# Side-chain chemistry at a minibinder interface with a Paracoccus head-tail adaptor protein

The site considered here, on the head-tail adaptor protein of Paracoccus, mixes nonpolar side chains with exposed strand backbone and charged groups. A binder must cover the greasy surface while replacing the hydrogen bonds that nearby polar groups would otherwise make with water. The starting binder is a helical miniprotein of 81 residues. All structures and changes in binding described here come from computation, not experiment.

Target sequence: MFTSNNLMRSATFFQPIKGRDADGKRIIEEVERFTVPAGLKPLRGGESVMQARLTARSPAIVTVMADSRTRTVTSEWVLLISGRRYEAKEDPRESEDFSLLELLVEAVG

Starting binder sequence: SDIRERYERVRDPEDAKRLFRAVKEEIERLDLEKYSEEVRRLARAVLILLEWIEQAEDVEEEFIRYLFERILELYEAIEQQ

Backbone model:
Amino acid sequence: MFTSNNLMRSATFFQPIKGRDADGKRIIEEVERFTVPAGLKPLRGGESVMQARLTARSPAIVTVMADSRTRTVTSEWVLLISGRRYEAKEDPRESEDFSLLELLVEAVG
Amino acid sequence: SDIRERYERVRDPEDAKRLFRAVKEEIERLDLEKYSEEVRRLARAVLILLEWIEQAEDVEEEFIRYLFERILELYEAIEQQ
């Protein structure tokens, strides 16, 4: 259940793709795939918050509707939400009725 | 009854909240089993977004516009059935 403390935002998803720059050096290109509505719930208690403060990381749960696009997301993807960069830390967890996906994400700072 | 006209009368965030609450109640009263699978799926998605905005601490304007466009899509689909 997605109750209190949810921030309603737009999330832009980027897929990491192996490629090469103009000099031929191996890089990971973050390719923009889609933008969807998202609930953002910062994690504020317990051990996760303590670790975030020690490492300057900001863990959060991002919730999106499950569809053919969002089901392609995996643990390496990057999200941009309100100008802040988040990295998916796990593969998404699908809700019991398969209508929603929950992602554990982290931002630095 | 024209949802676009109702939206055009919204002047501030409080008007928007009242409209969304009313829309949520209208959709909750529908007998969704009477409609196509596509309409049912859209209605459930709209209801989820309406629940999110009702409980939200803060909502970006882009989220609001997206939600309203989905509401328009739903009401149009209902009229065509």
């Amino acid at each position: 259940m997605f109750t209190s403390n949810n921030l309603m935002r737009s999330a832009t998803f980027f897929q990491p793709i192996k490629g090469r720059d103009a000099d031929g050096k191996r890089i990971i290109e973050e390719v923009e795939r889609f933008t969807v509505p998202a609930g953002l719930k910062p994690l504020r208690g317990g051990e996760s918050v303590m670790q975030a403060r020690l490492t300057a990381r900001s863990p959060a749960i991002v919730t999106v509707m499950a569809d053919s696009r969002t089901r392609t997301v995996t643990s390496e993807w990057v999200l941009l939400i309100s100008g802040r960069r988040y990295e998916a830390k796990e593969d998404p967890r699908e809700s019991e009725d398969f209508s929603l996906l929950e992602l554990l994400v982290e931002a630095v700072g | 009854s024209d949802i676009r006209e109702r939206y055009e009368r919204v002047r501030d965030p409080e008007d928007a909240k009242r409209l969304f609450r009313a829309v949520k109640e209208e959709i909750e009263r529908l007998d969704l089993e009477k409609y196509s699978e596509e309409v049912r799926r859209l209605a459930r998605a709209v209801l989820i977004l309406l629940e999110w905005i009702e409980q939200a601490e803060d909502v970006e304007e882009e989220f609001i516009r997206y939600l309203f466009e989905r509401i328009l899509e739903l009401y149009e689909a209902i009229e065509q059935q």

Initially, binder helices 3 and 4 cover target M8, P37 and M65, and the loop between them runs along target residues 5 to 10. Mutations always refer to the binder. Each mutant is made from, and compared with, the baseline, meaning the best design up to that point.

## Helix 3 and the nonpolar patch

W52M replaces a tryptophan that lies against target F2, M8, A38 and V64. Predicted affinity decreases, and the starting design remains the baseline. The mutant cannot be placed reliably on the target, so its contacts are unknown, but the broad indole ring may supply coverage that methionine cannot match in this setting.

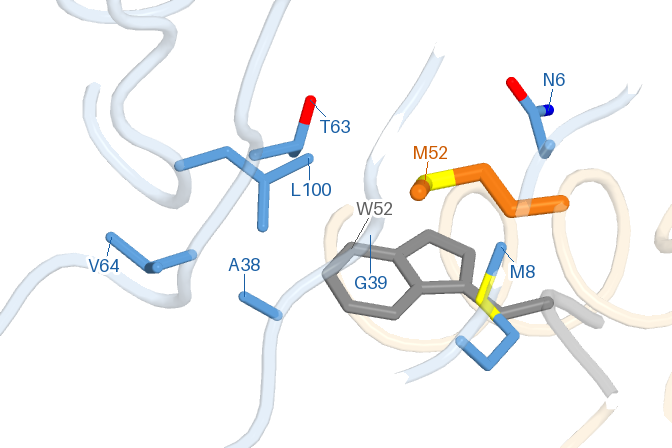
W52M is shown with target M8, A38, V64 and their neighbors, with the old side chain in gray, the new one in orange and target residues in blue. Here and below, any dashes link polar atoms that lie close in one sampled model; the description keeps to bonds found in a majority of the models.

L49M exchanges a leucine touching target P37 and M65 for a more flexible chain of similar volume. Predicted affinity is essentially unchanged, and the mutation is not kept. M49 contacts M65 but not P37, while binder W52 picks up target L100, so the loss and gain may offset each other.

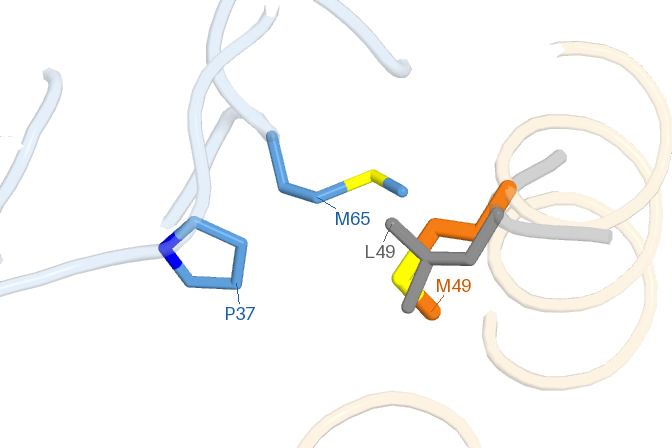
L49M is shown beside target P37 and M65.

## The connecting loop and adjoining helix 3

A56E+D58G+V59L+E60Y rewrites much of the loop. Binder A56 and V59 touch target M8, and both D58 and E60 form backbone-to-backbone hydrogen bonds with it. D58 also makes a salt bridge with target R9, while E60 rests against R9 and hydrogen-bonds to target S82 and the backbone of S10. The modelled interface deteriorates severely, leaving no dependable binding geometry. Removing the carboxylates near R9 and loosening the backbone with glycine are plausible causes, although this mutant cannot separate them.

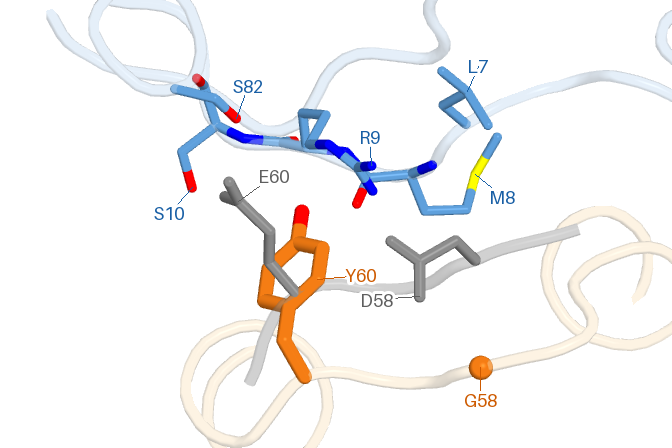
E60Y and D58G are overlaid on the baseline pose near target L7, M8, R9, S10 and S82.

V59L alone lengthens a loop side chain that contacts target M8. The change is computed to be unfavorable, though less so than the quadruple mutation. Its contacts are uncertain. Valine favors extended backbone conformations, which may help here, and the space beside M8 may not suit a larger residue.

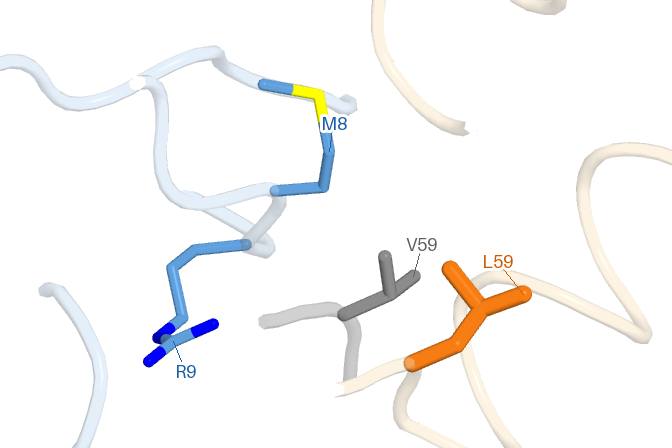
V59L is superimposed on the baseline pose beside target M8 and R9.

W52M+D58E removes the indole from target F2, M8, A38 and V64 and lengthens the acidic residue that pairs with target R9 and the M8 backbone. Predicted affinity decreases, and no trustworthy arrangement emerges. The result resembles that of W52M alone, so it reveals little about D58E.

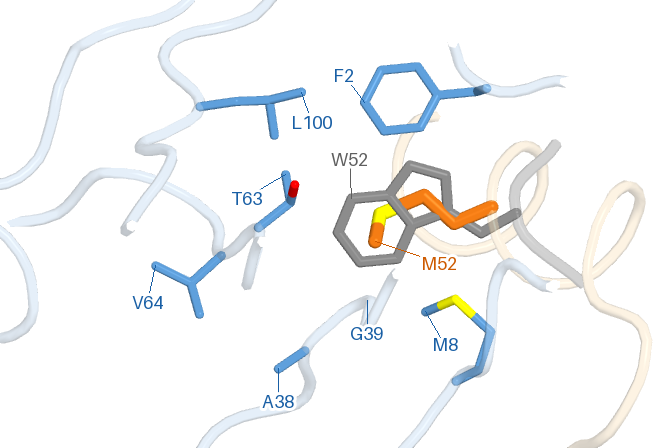
W52M, from the double mutant, appears among target F2, M8, A38, V64 and nearby residues.

W52F keeps an aromatic ring at the position facing target F2, M8, A38 and V64, but makes it smaller. Predicted affinity decreases sharply, and the binder's placement is unresolved. Aromatic character alone therefore seems insufficient. Phenylalanine fares worse than methionine, perhaps because it has neither the reach of tryptophan nor the adaptability of a flexible chain.

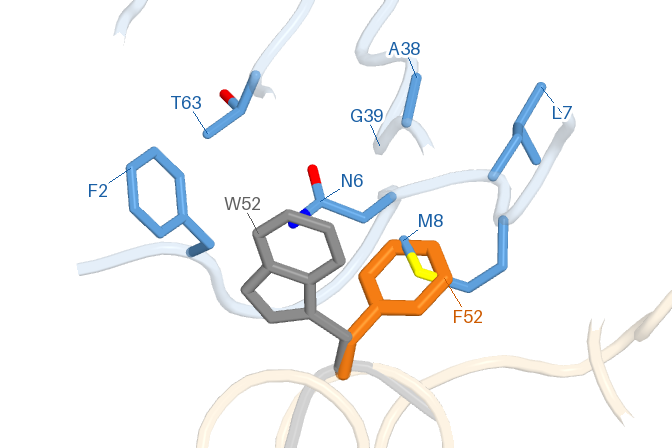
W52F is laid onto the baseline pose with target residues including F2, M8, A38 and T63.

A45W puts the largest side chain in place of a methyl group that touches target M65. This is computed to be strongly unfavorable. No reliable complex is available to inspect, but an indole may simply be too bulky where helix 3 approaches the target.

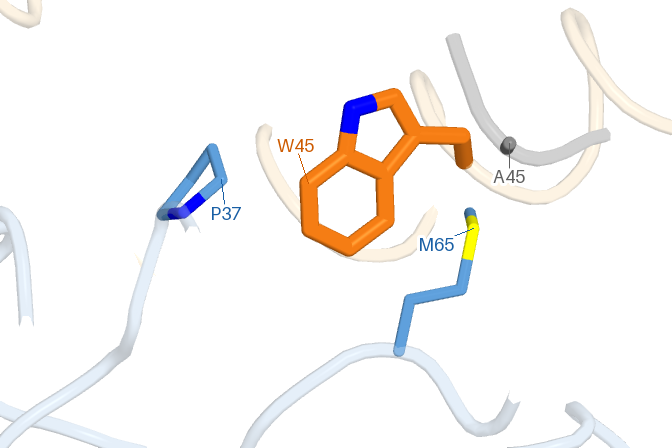
A45W is shown next to target P37 and M65.

## The paired faces of helices 3 and 4

A45E+I48V+F63V+Y66L alters both helices. Binder A45 and I48 contact target M65, F63 covers target M8 and P37, and Y66 also meets P37. Predicted affinity increases greatly, and this mutant becomes the baseline.

E45 and V48 both retain M65, although E45 sits near the like charge of target D67. V63 now touches target M8 and R9, and L66 spans target V36 and P37. Binder W52 also trades target F2 for L100. Smaller aliphatic residues may let the helices settle more comfortably against the strands, but no single mutation can be given the credit.

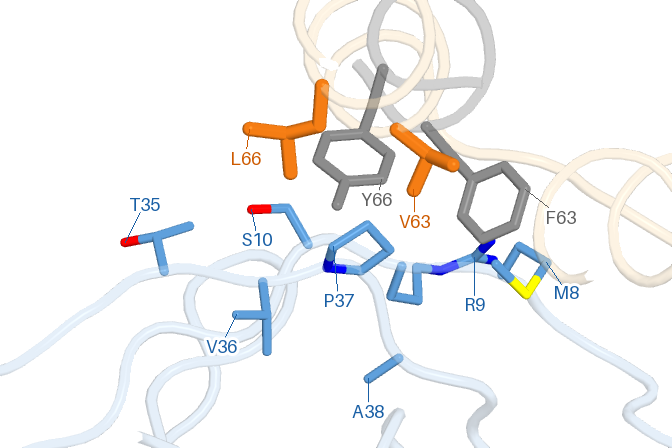
F63V and Y66L are shown with target M8, R9, V36, P37 and adjacent residues.

## The loop and its flanking helices

V59I+E62Q enlarges the valine on target M8 and neutralizes a glutamate lying against target S10. The modelled interface deteriorates. I59 still touches M8, Q62 keeps its S10 contact, and both Q62 and binder E60 gain hydrogen bonds to S10, so the contacts do not explain the result. Isoleucine, like leucine, may be too large at position 59, but the lost charge could also matter.

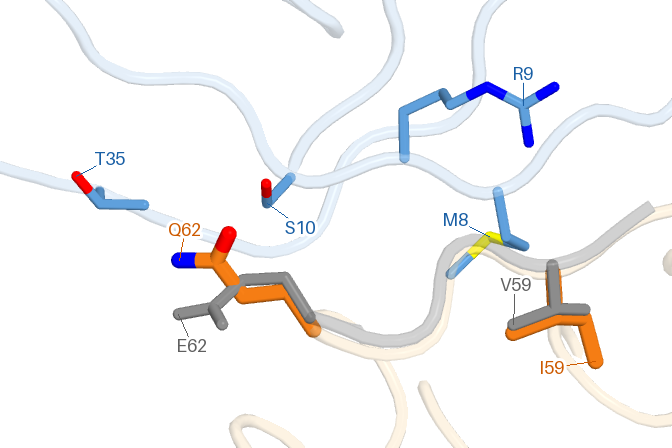
V59I and E62Q appear beside target M8, R9, S10 and T35.

E60F substitutes a nonpolar ring for the glutamate that lies along target R9 and hydrogen-bonds to target S82 and the backbones of M8 and S10. A large decrease in predicted affinity follows, with no well-defined docking. Phenylalanine cannot reproduce the hydrogen bonds of a carboxylate, which probably matters in this polar corner.

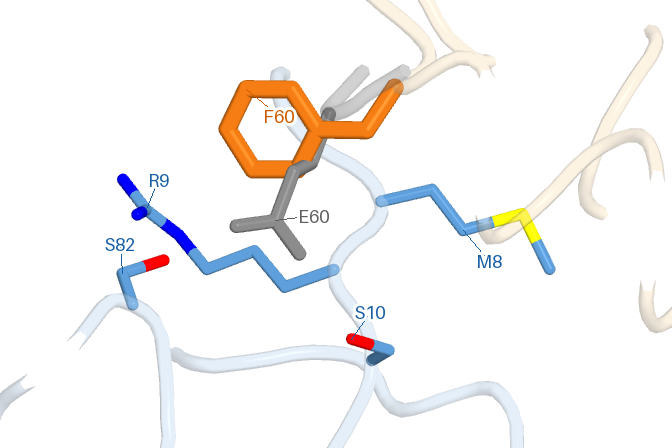
E60F is shown with target M8, R9, S10 and S82.

E45I+A56V introduces two beta-branched nonpolar residues. In the baseline, E45 touches target M65 close to D67, and A56 touches target M8. The pair is computed to be highly unfavorable, and its contacts cannot be assigned. Any relief of charge repulsion is apparently outweighed, possibly by crowding or by the lower helix propensity of isoleucine. Either mutation could be responsible.

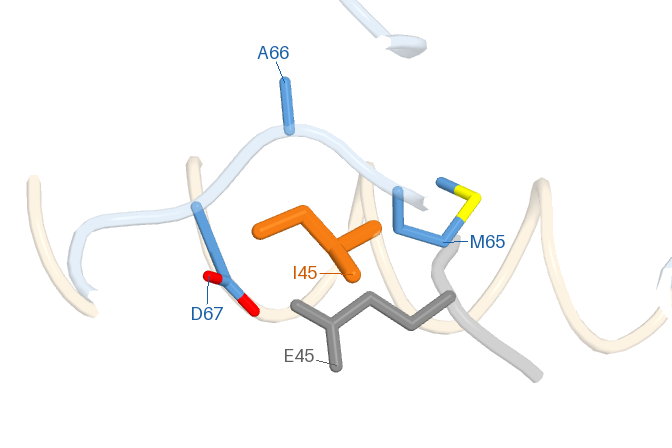
E45I is shown near target M65, A66 and D67.

E60N offers a shorter, neutral polar group in place of the glutamate that engages target M8, R9, S10 and S82. The modelled interface deteriorates markedly, and the binder has no convincing placement. Polarity alone appears inadequate, suggesting a need for the charge, the length or both.

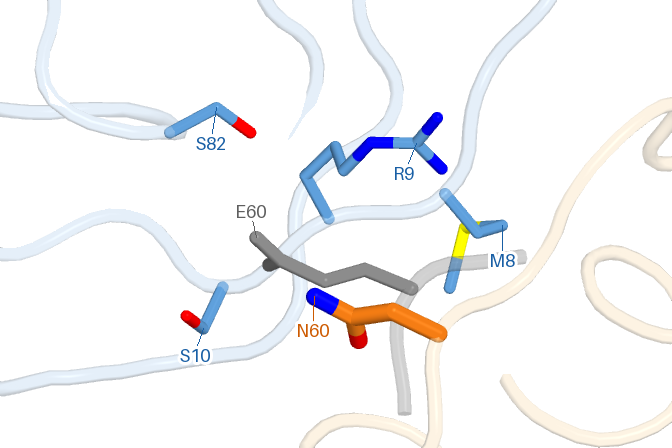
E60N appears with target M8, R9, S10 and S82.

E60M roughly preserves the length of that same glutamate alongside target R9 but removes its carboxylate. Predicted affinity again decreases steeply, and the geometry is uncertain. Together with the other substitutions at position 60, this suggests that the site favors a negative, hydrogen-bond-accepting group held at glutamate's reach.

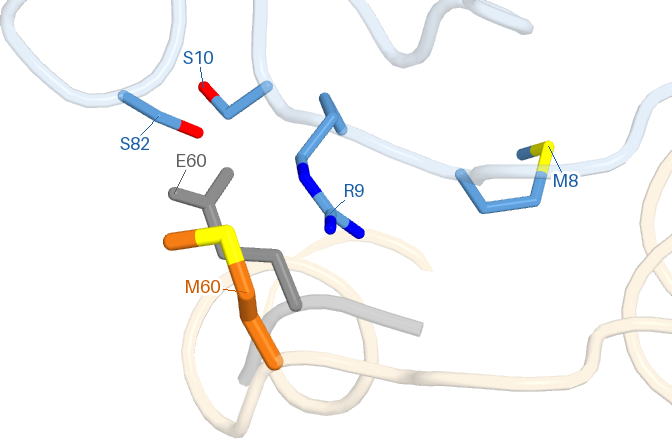
E60M is overlaid on the baseline pose beside target M8, R9, S10 and S82.

## The helical surface over target M8 and M65

W52M is now made in the baseline carrying A45E+I48V+F63V+Y66L, where the tryptophan contacts target M8, A38, T63, V64 and L100. Predicted affinity increases, and the mutation is carried forward. M52 touches only M8 and T63, so added contact does not account for the gain. The same mutation is unfavorable in the starting design, which suggests that the remodelled helices sit in a way that better suits a flexible side chain.

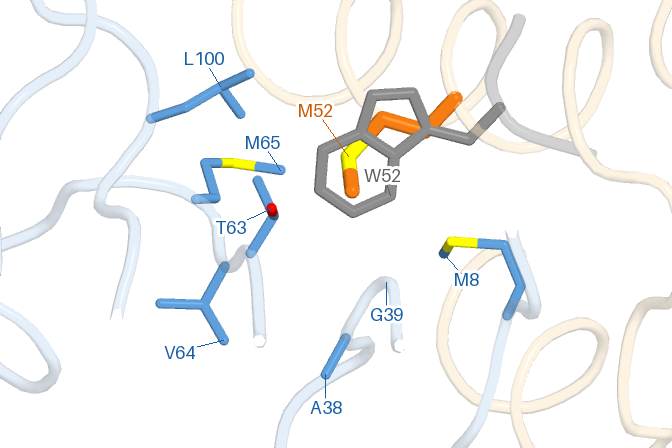
W52M is shown among target M8, A38, T63, V64, L100 and their neighbors.

L49F+R70A changes the leucine on target P37 and M65, together with a helix 4 arginine lying near the positive charge of target R69. The modelled interface improves, and both mutations join the baseline.

F49 reaches across target M8, P37, A38, V64, M65 and L100, including surface previously covered by binder W52, and A70 touches M65. Binder E45 gains target L100 and a hydrogen bond to the backbone of target A66. Meanwhile, binder M52 loses target T63, binder A56 loses target M8, and binder R41 approaches the like charge of target R71. Broader nonpolar packing and relief of repulsion at position 70 are both plausible contributors, but their shares are unknown.

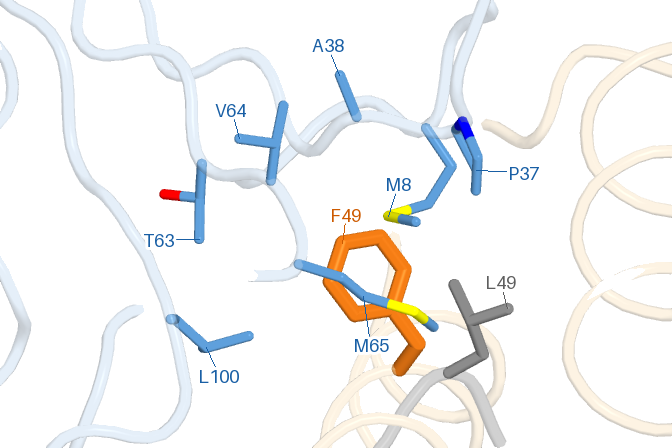
L49F is shown with target M8, P37, A38, T63, V64, M65 and L100.

L67Y enlarges a helix 4 leucine that only grazes target P37 and M65. The substitution is computed to be very unfavorable, and no credible complex results. A marginal contact need not mean spare room: tyrosine might crowd the interface, bury its hydroxyl without a partner or disturb the binder's own core.

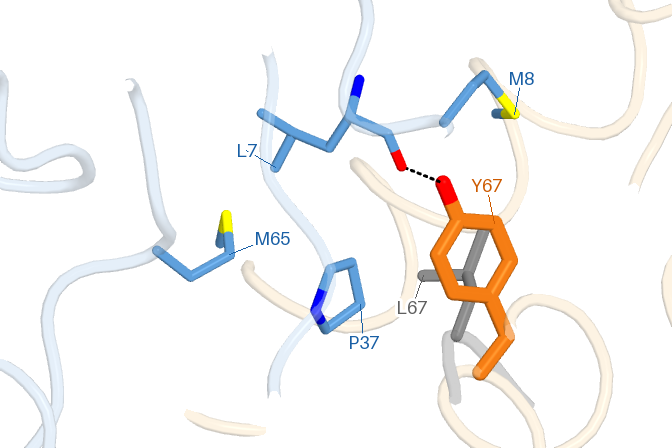
L67Y appears near target L7, M8, P37 and M65.

E45A restores the original alanine, removing a glutamate that now touches target M65, A66, S99 and L100 and hydrogen-bonds to the A66 backbone. Predicted affinity increases, and the mutant becomes the baseline. A45 keeps M65 and S99. Binder R41 gains contact with target F98, and binder R44 meets target D97 and hydrogen-bonds to its backbone, while binder I53 loses target M8. The small, neutral residue may let this end of helix 3 approach the target loop. The earlier gain that included A45E may thus have come from its companion mutations, although the background has since changed.

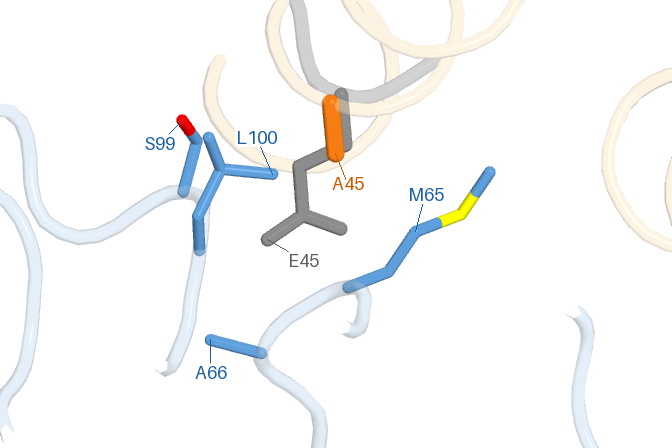
E45A is shown beside target M65, A66, S99 and L100.

## The whole interface

The best design carries I48V+L49F+W52M+F63V+Y66L+R70A relative to the start. Its predicted affinity is much higher, and its interface is modelled with confidence.

Final binder sequence: SDIRERYERVRDPEDAKRLFRAVKEEIERLDLEKYSEEVRRLARAVLVFLEMIEQAEDVEEEVIRLLFEAILELYEAIEQQ

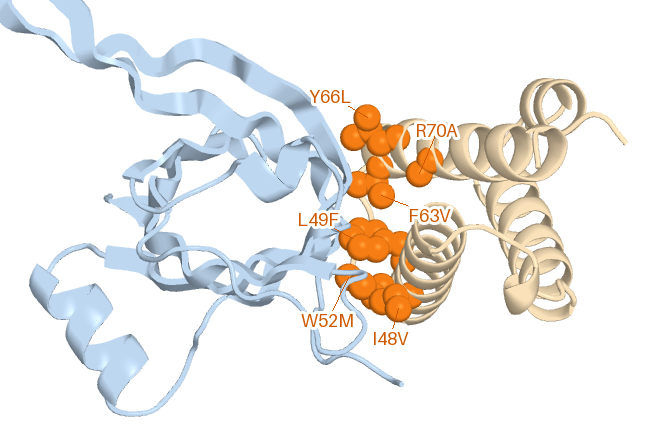
The final complex is shown with the target in pale blue, the binder in pale orange and the side chains that differ from the start as orange spheres.

The predictions favor a nonpolar center over target M8, P37 and M65. Binder F49 supplies a broad aromatic contact, surrounded by flexible M52 and the modest aliphatic side chains of V48, V63, L66 and A70. Most of these arrive in groups, so the support is for the combination. Alanine is preferred at position 45 in the final setting, where neighboring R44 forms a salt bridge with target D97.

Along the target strand, the predictions favor keeping the original loop. Binder E57, D58 and E60 pair with the target backbone, D58 forms a salt bridge with target R9, and V59 rests on target M8. Glutamate at position 60, beside target R9 and S10, is the clearest preference.

The changes to avoid, on this computed evidence, are removing that carboxylate, enlarging V59 and placing bulky aromatics at positions 45 or 67. Position 52 must be chosen together with its neighbors, since tryptophan is favored on the original helical face and methionine on the remodelled one.